Student: The target is a bacterial LuxR family transcriptional regulator.

Target sequence: MKLKRRKAQQSQRRQFFTIILCPDPVAEVLLRQVLPSEFFSIKEPPSFDADLFIVEEGLLTPTEQKILRALVELGTLKAVAERLHYHPVTVKRYLRSICRKLKVKTALQATALATRLGLI

Starting binder: QEEEEAEEITIDAAGASTKEDIRRVLLEALRRAVERKRRSGSSRPVRVRIRMSGLNTFLILIQ

Folding the sequences together gives this model.
């Protein structure tokens, strides 16, 4: 039985655990409707275990990218705020938006995922 | 590092207007990404950039 399953997948990988990162909810609904369930198993974040990410270009604004790169370099929100000359509240607000867009819970997760995906 | 960046694939699907067209484009992108990943043997993600009319550009990133 296991051999039949593997042979049935010989022309393509079996299901790809898929995360959609798309800030436009209309576009996300469309992607969910058109992606064939035979190949795409849509998962809810956070999951760094996903096989596949479908990401809308421009997900992170240039400013959001700058903040995340600074966080990778400097390690703390306070240091980022000082370096970029923002109020700490402003940096917190950007990080909250970034986490929402990346569907992660923490700034650490946001830096890790954004780096892994080449978004920064 | 530079080798993995050079493996980005671009699909121009400006003619895709129906849901079936978009489905076909996404499956093609997946197929190319899987083949490139298998051929390269690299642990770095393969990136497929998809441009579609009426929609933003999407990146498919396969681990």
């Amino acid at each position: 039985m296991k051999l039949k399953r593997r042979k049935a997948q010989q022309s393509q990988r079996r299901q790809f655990f898929t995360i959609i990162l798309c800030p436009d909810p209309v576009a996300e609904v469309l992607l969910r409707q058109v992606l064939p369930s035979e190949f795409f198993s849509i998962k809810e974040p956070p999951s760094f275990d996903a096989d596949l990410f479908i990401v809308e270009e421009g997900l992170l604004t240039p400013t959001e990218q700058k903040i995340l790169r600074a966080l990778v370099e400097l390690g703390t929100l306070k240091a980022v705020a000082e370096r970029l000359h923002y109020h700490p509240v402003t940096v917190k607000r950007y990080l909250r938006s970034i986490c929402r867009k990346l569907k992660v819970k923490t700034a650490l997760q946001a830096t890790a995922l954004a780096t892994r995906l080449g978004l920064i | 590092q530079e080798e993995e960046e050079a493996e980005e694939i671009t699909i121009d699907a400006a003619g895709a207007s129906t849901k079936e067209d978009i489905r076909r484009v996404l499956l093609e992108a997946l197929r190319r990404a899987v083949e490139r990943k298998r051929r390269s043997g690299s642990s770095r993600p393969v990136r497929v950039r998809i441009r579609m009319s009426g929609l933003n550009t999407f990146l498919i990133l396969i681990q």

Tutor: All structures and binding outcomes here are computed, and none has been measured experimentally.

Student: What does R31F/R49V/L59K do to the binder? R31 has no lasting contact, R49 forms a salt bridge with target E57, and L59 pairs backbones with target V55.

Tutor: Computed binding goes down sharply, and no reliable bound arrangement emerges. Valine cannot form the salt bridge, which may contribute, but the replacements cannot be judged separately.

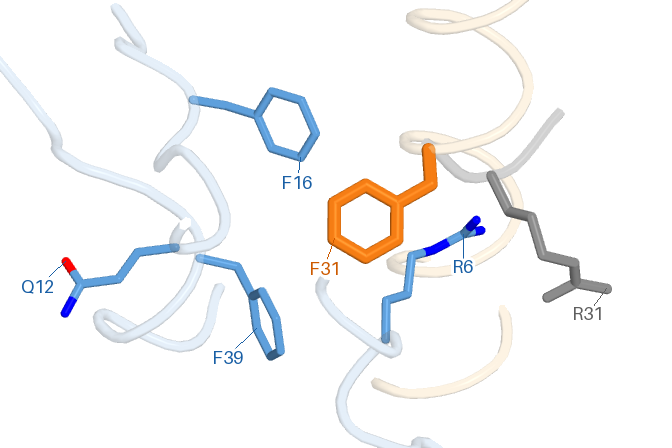
R31F near target R6, Q12, F16 and F39, with the old side chain gray, the new one orange and target residues blue. These views use one predicted model apiece and draw its polar contacts as dashes; the text follows the consensus of the predictions, so the two can differ.

Student: And R23K/R31I/L55K? Helix residue R23 touches target V34 and P36 and hydrogen-bonds to the V34 backbone, while loop residue L55 rests on target L30.

Tutor: Predicted affinity falls. K23 retains only P36, and neither I31 nor K55 holds a contact. Lysine probably suits these nonpolar surfaces poorly.

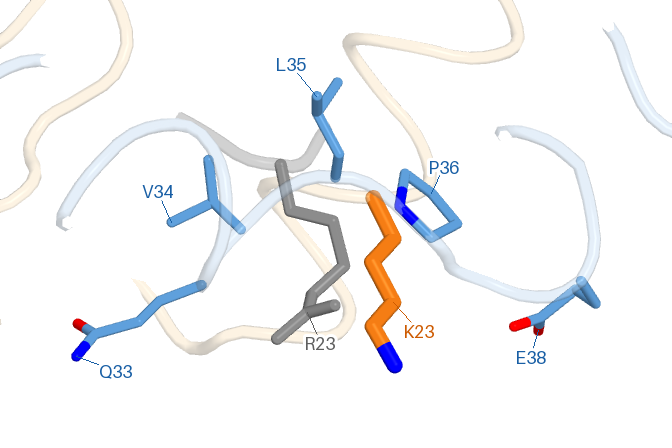
R23K with target Q33, V34, L35, P36 and E38.

Student: What about K19F/N56M/L59Q? K19 lies against target L30 and V34 and hydrogen-bonds to Q33, while N56 hydrogen-bonds to target E56.

Tutor: This mutant is a poorer predicted binder. F19 keeps the packing without the Q33 bond, and M56 trades target E56 for A27. Q59 adds a hydrogen bond to target E57 as binder T57 loses one. The net loss of polar contacts may be the cost.

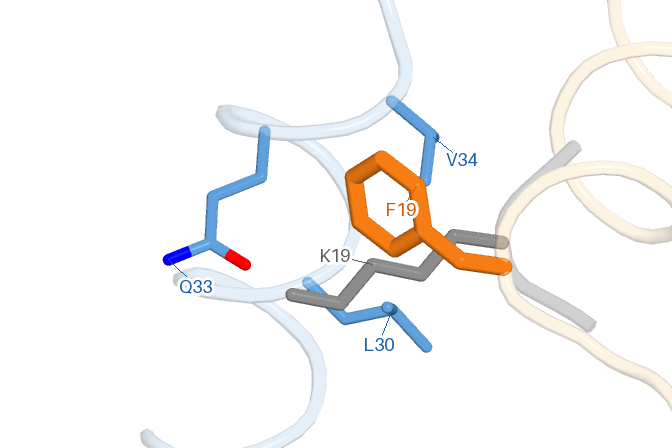
K19F with target L30, Q33 and V34.

Student: How does L61I/Q63L fare? In the last strand, L61 pairs backbones with target F53 and touches F53 and L117. Terminal Q63 pairs with target D51.

Tutor: Predicted affinity rises greatly, making this the incumbent. Both backbone pairings survive. I61 keeps its side chain on L117, while L63 now covers target F53 and R116. Isoleucine favors strands and leucine buries more nonpolar surface, so either could be responsible.

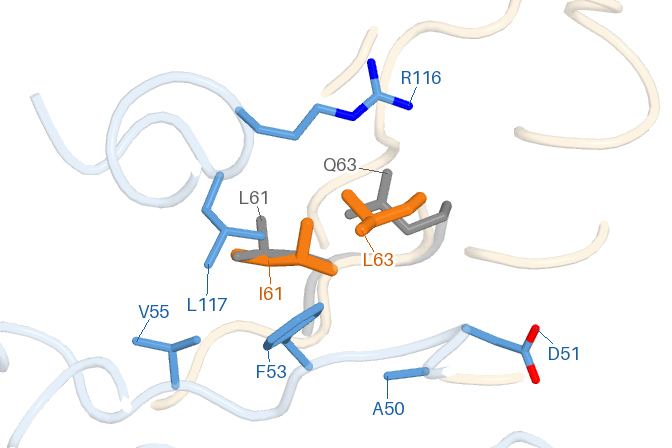
L61I/Q63L with target A50, D51, F53, V55, R116 and L117.

Student: Then R23M/N56P/L63Y? In the incumbent, R23 touches target P36 and forms a salt bridge with E38. N56 still bonds to target E56, and L63 covers F53 and R116.

Tutor: Computed binding goes up, and all three are carried into the new incumbent. M23 lies across target V34 and P36, and P56 meets D24, A27 and E56. Y63 adds target L117 and a hydrogen bond to the R116 backbone. Broader packing plausibly outweighs the lost polar contacts.

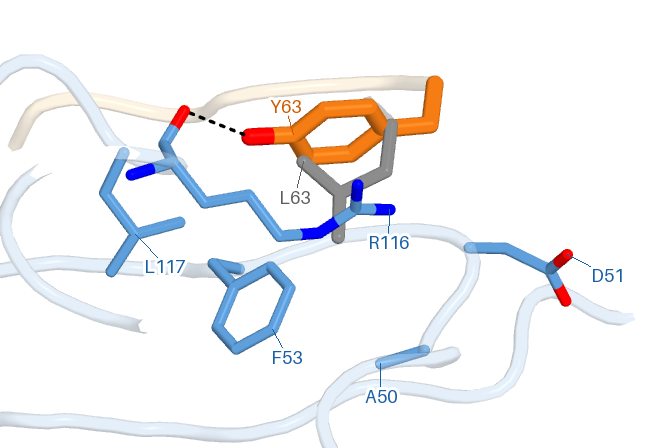
L63Y with target A50, D51, F53, R116 and L117.

Student: What happens with M23I/T57H? M23 spans target V34 and P36, and T57 packs and pairs backbones with target E57.

Tutor: It is a much poorer predicted binder. H57 adds a hydrogen bond to E57, but I23 loses P36, and binder L26 and L27 lose target L35, P36 and F39. Isoleucine's branching near the backbone may unseat the helix.

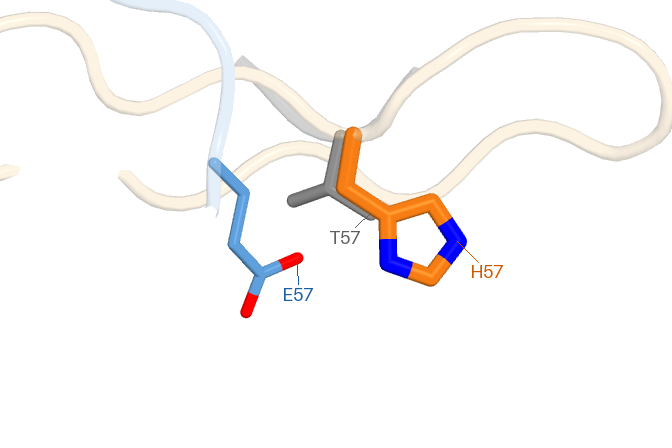
T57H with target E57.

Student: And L55I/T57R/I61F? The old residues touch target L30, E57 and L117, respectively.

Tutor: Predicted affinity falls steeply, leaving no trustworthy model of the complex. The larger arginine or phenylalanine might crowd the strand pairing, but there are no contacts to check that against.

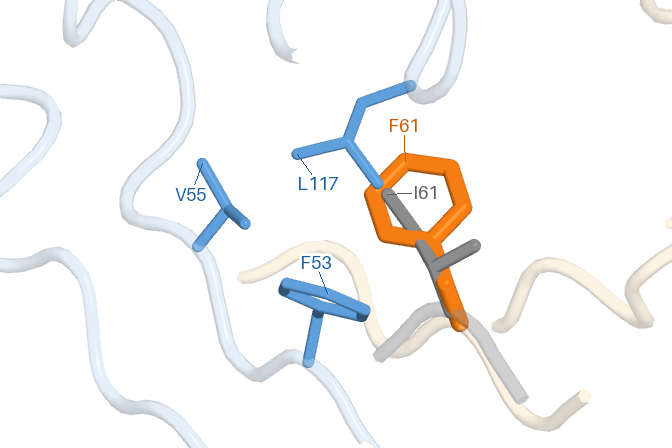
I61F with target F53, V55 and L117.

Student: What of R47M/F58Y? R47 hydrogen-bonds to the backbone of target L117, and strand residue F58 sits among target C22, L31, I54 and E56.

Tutor: The pair is predicted to be very harmful. M47 makes no lasting contact, Y58 loses C22, and binder L26 leaves target L31 and L35. A hydroxyl may fit badly in that largely nonpolar pocket, though the missing arginine bond could matter too.

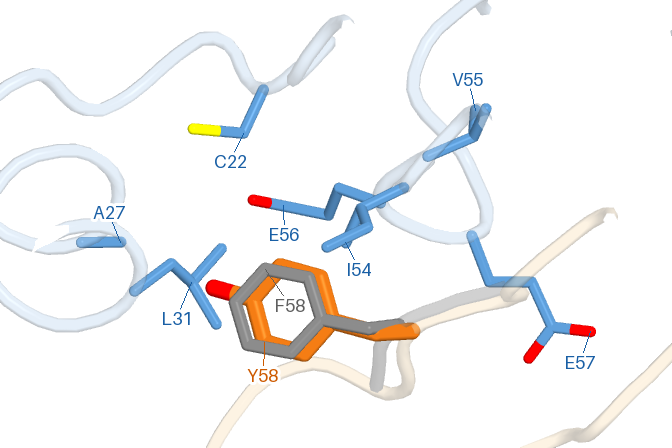
F58Y with target C22, A27, L31, I54, V55, E56 and E57.

Student: How about K19F/I60T? K19 has its contacts with target L30, V34 and Q33, and I60 lies on target L52 and I54.

Tutor: Computed binding goes down a long way. F19 again lacks the Q33 bond, T60 keeps only L52, and binder M23 and L26 lose contacts. Smaller, polar threonine probably underfills a hydrophobic site, but K19F may share the blame.

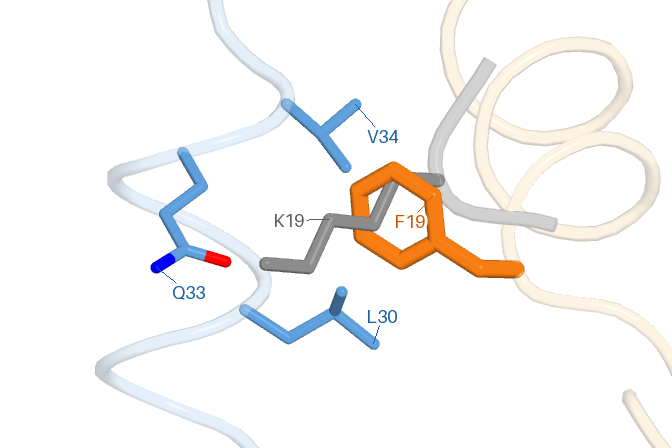
K19F with target L30, Q33 and V34.

Student: What about M23R/I62L? M23 covers target V34 and P36, and I62 touches target L52.

Tutor: Predicted affinity is essentially unchanged, so the incumbent stays. R23 keeps both contacts and hydrogen-bonds to the V34 backbone, while L62 adds target F16. Arginine's long chain apparently substitutes for methionine, suggesting that R23M did not drive the earlier gain.

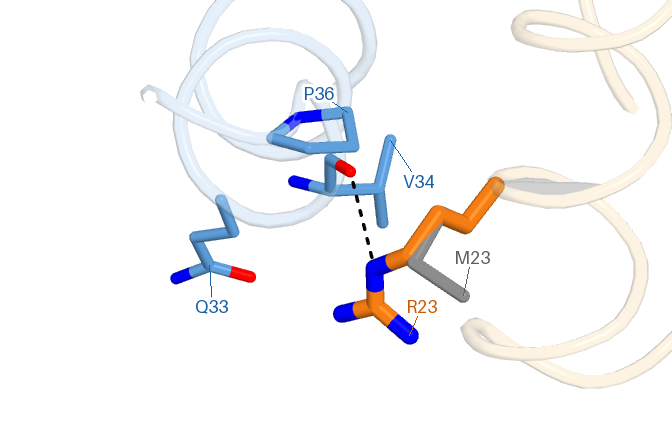
M23R with target Q33, V34 and P36.

Student: And L27P/R49L? Helix residue L27 rests on target P36 and F39, and R49 bridges to target E57.

Tutor: This mutant is a far poorer predicted binder. P27 keeps only P36, the salt bridge disappears, and contacts shift along the helix. Proline probably distorts that helix, although the lost charge is also a candidate.

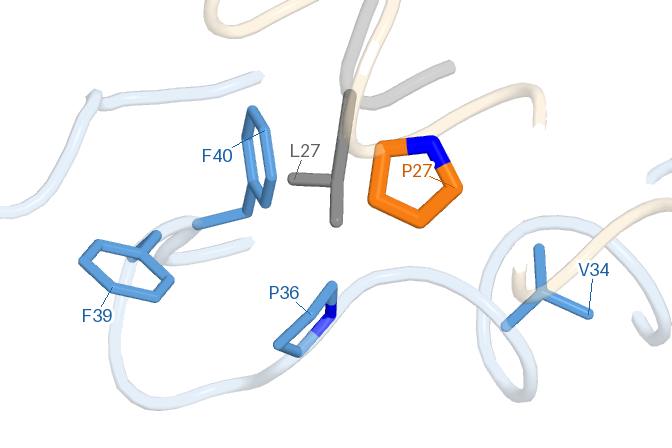
L27P with target V34, P36, F39 and F40.

Student: What does R49K/T57H do? Both old residues engage target E57, R49 by charge and T57 by packing and backbone pairing.

Tutor: It is predicted to be harmless, without displacing the incumbent. K49 preserves the salt bridge and H57 adds a hydrogen bond. Either positive residue seems adequate at 49, and tolerance of histidine here points to M23I as the earlier problem.

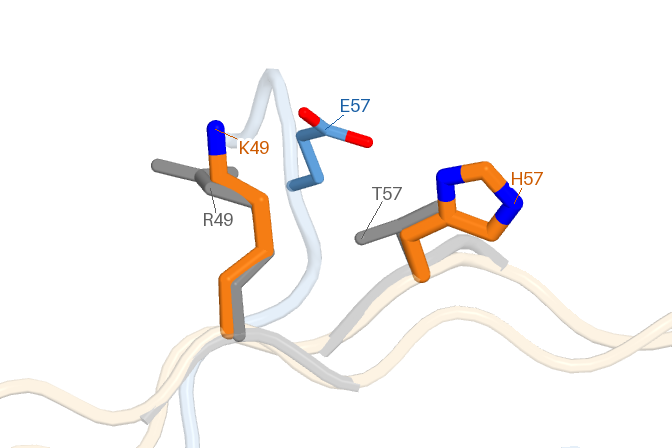
R49K/T57H with target E57.

Student: Then L30R/L59N/Y63L? Binder L30 touches target F16, F39 and F40, and L59 pairs with target V55. Y63 covers target F53, R116 and L117 and bonds to the R116 backbone.

Tutor: Computed binding holds level, and the incumbent remains. R30 keeps the aromatic contacts and hydrogen-bonds to the backbone of target R13 and R14. N59 still pairs, and L63 retains the packing without tyrosine's bond. Preserved packing may explain the tie.

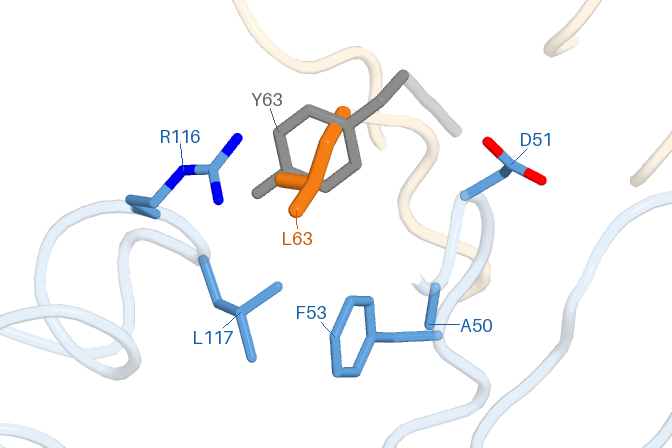
Y63L with target A50, D51, F53, R116 and L117.

Student: How does M23L/I62A fare? M23 lies on target V34 and P36, and I62 on target L52.

Tutor: Predicted affinity falls. L23 keeps both partners, but A62 only grazes target D51 and L52, and binder L26 loses target L31 and L35. Alanine may be too small, or leucine may shift the helix.

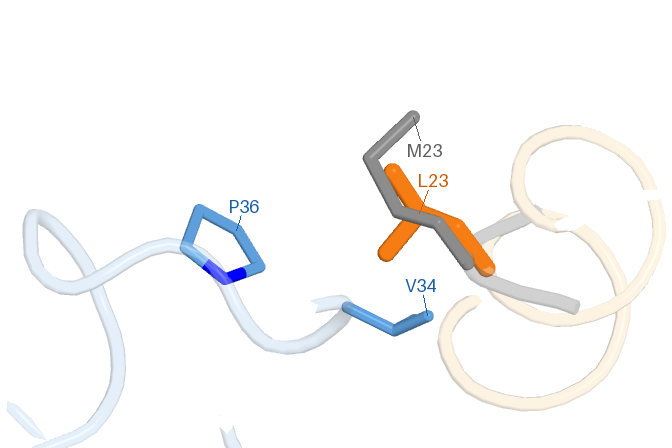
M23L with target V34 and P36.

Student: And L30R/L55G? Binder L30 sits on the three phenylalanines, and L55 on the target's own L30.

Tutor: Together they are predicted to be harmful. R30 keeps its packing and bonds to the target R14 backbone, but G55 holds no contact, and binder P56 loses target D24 and A27. Since L30R was tolerated earlier, a loop loosened by glycine is the likelier cause.

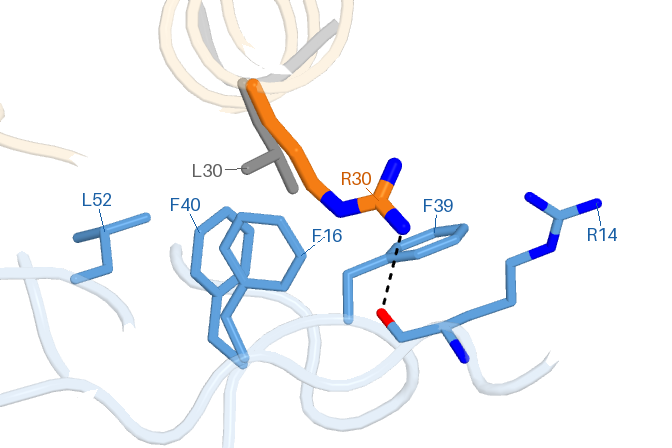
L30R with target R14, F16, F39, F40 and L52.

Student: What about A6M/L30R/L59N? A6, in a binder loop, has no regular contact. L30 meets the phenylalanines, and L59 pairs with target V55.

Tutor: Computed binding goes down. R30 and N59 keep those contacts and add hydrogen bonds to target R14 and E57. M6 just brushes target R116 and L117, while binder R47 loses its bond to L117. Methionine may be getting in that arginine's way.

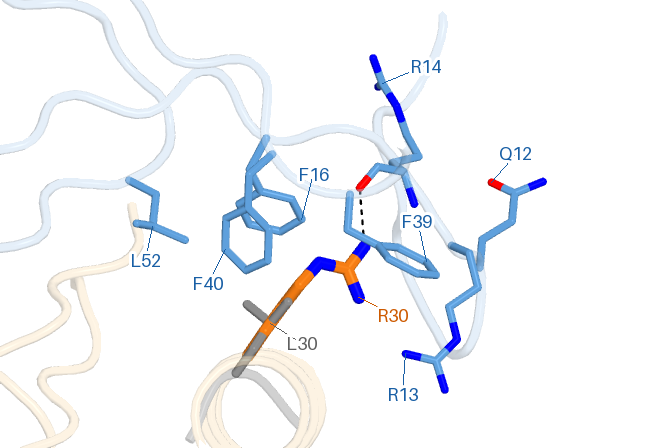
L30R with target Q12, R13, R14, F16, F39, F40 and L52.

Student: And L30R/L59N/I62L? L30 and L59 start from those same contacts, and I62 touches target L52.

Tutor: Predicted affinity stays about the same, as does the incumbent. R30 again keeps its packing and bonds to target R14, N59 pairs with V55, and L62 adds F16. This strengthens the suspicion against A6M, without isolating it.

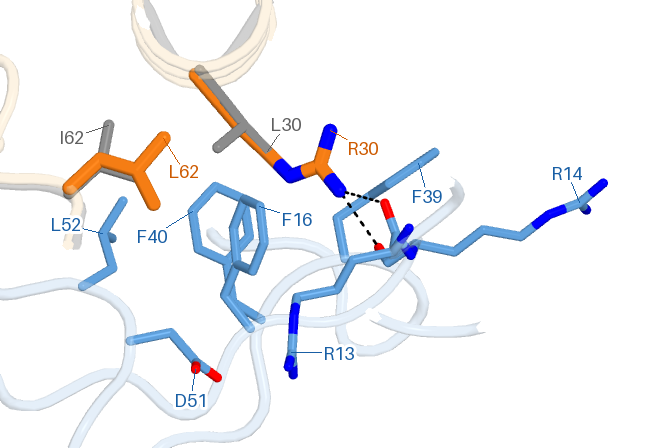
L30R/I62L with target R13, R14, F16, F39, F40, D51 and L52.

Student: Which design is best overall?

Tutor: The incumbent carrying R23M/N56P/L61I/Q63Y, a far better predicted binder than the start, with a confidently modelled interface.

Final binder: QEEEEAEEITIDAAGASTKEDIMRVLLEALRRAVERKRRSGSSRPVRVRIRMSGLPTFLIIIY

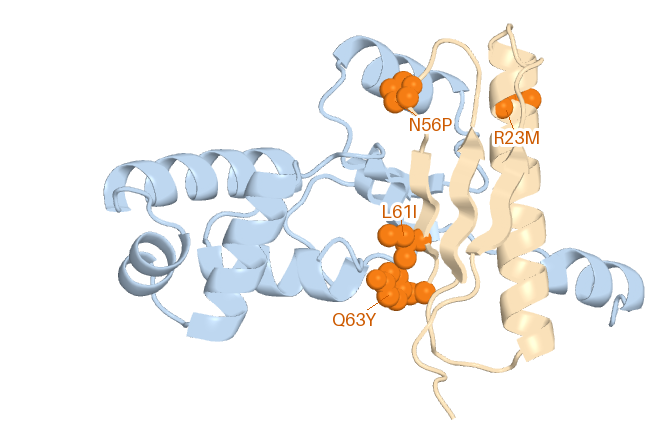
The whole final complex, with the target pale blue, the binder pale orange and side chains differing from the start as orange spheres.

Student: What does this target want from a binder?

Tutor: The predictions favor backbone pairing from binder positions 57, 59, 61 and 63 to target E57, V55, F53 and D51. They favor hydrophobic side chains along it: phenylalanine at 58, isoleucine at 60 and 61, isoleucine or leucine at 62, and leucine or tyrosine at 63. Leucine at 55 and proline at 56 suit the preceding loop.

In the helix, they favor lysine at 19, methionine or arginine at 23, leucines at 26 and 27, and leucine or arginine at 30, covering target L30 through F40. Arginine at 47 can reach the target L117 backbone, and a positive charge at 49 complements E57.

Most replacements came in groups, so the warnings are inferences. The predictions discourage proline within the helix, isoleucine at 23, an uncharged 49, glycine or lysine at 55, hydroxyls at 58 or 60, alanine at 62 and extra bulk at 6.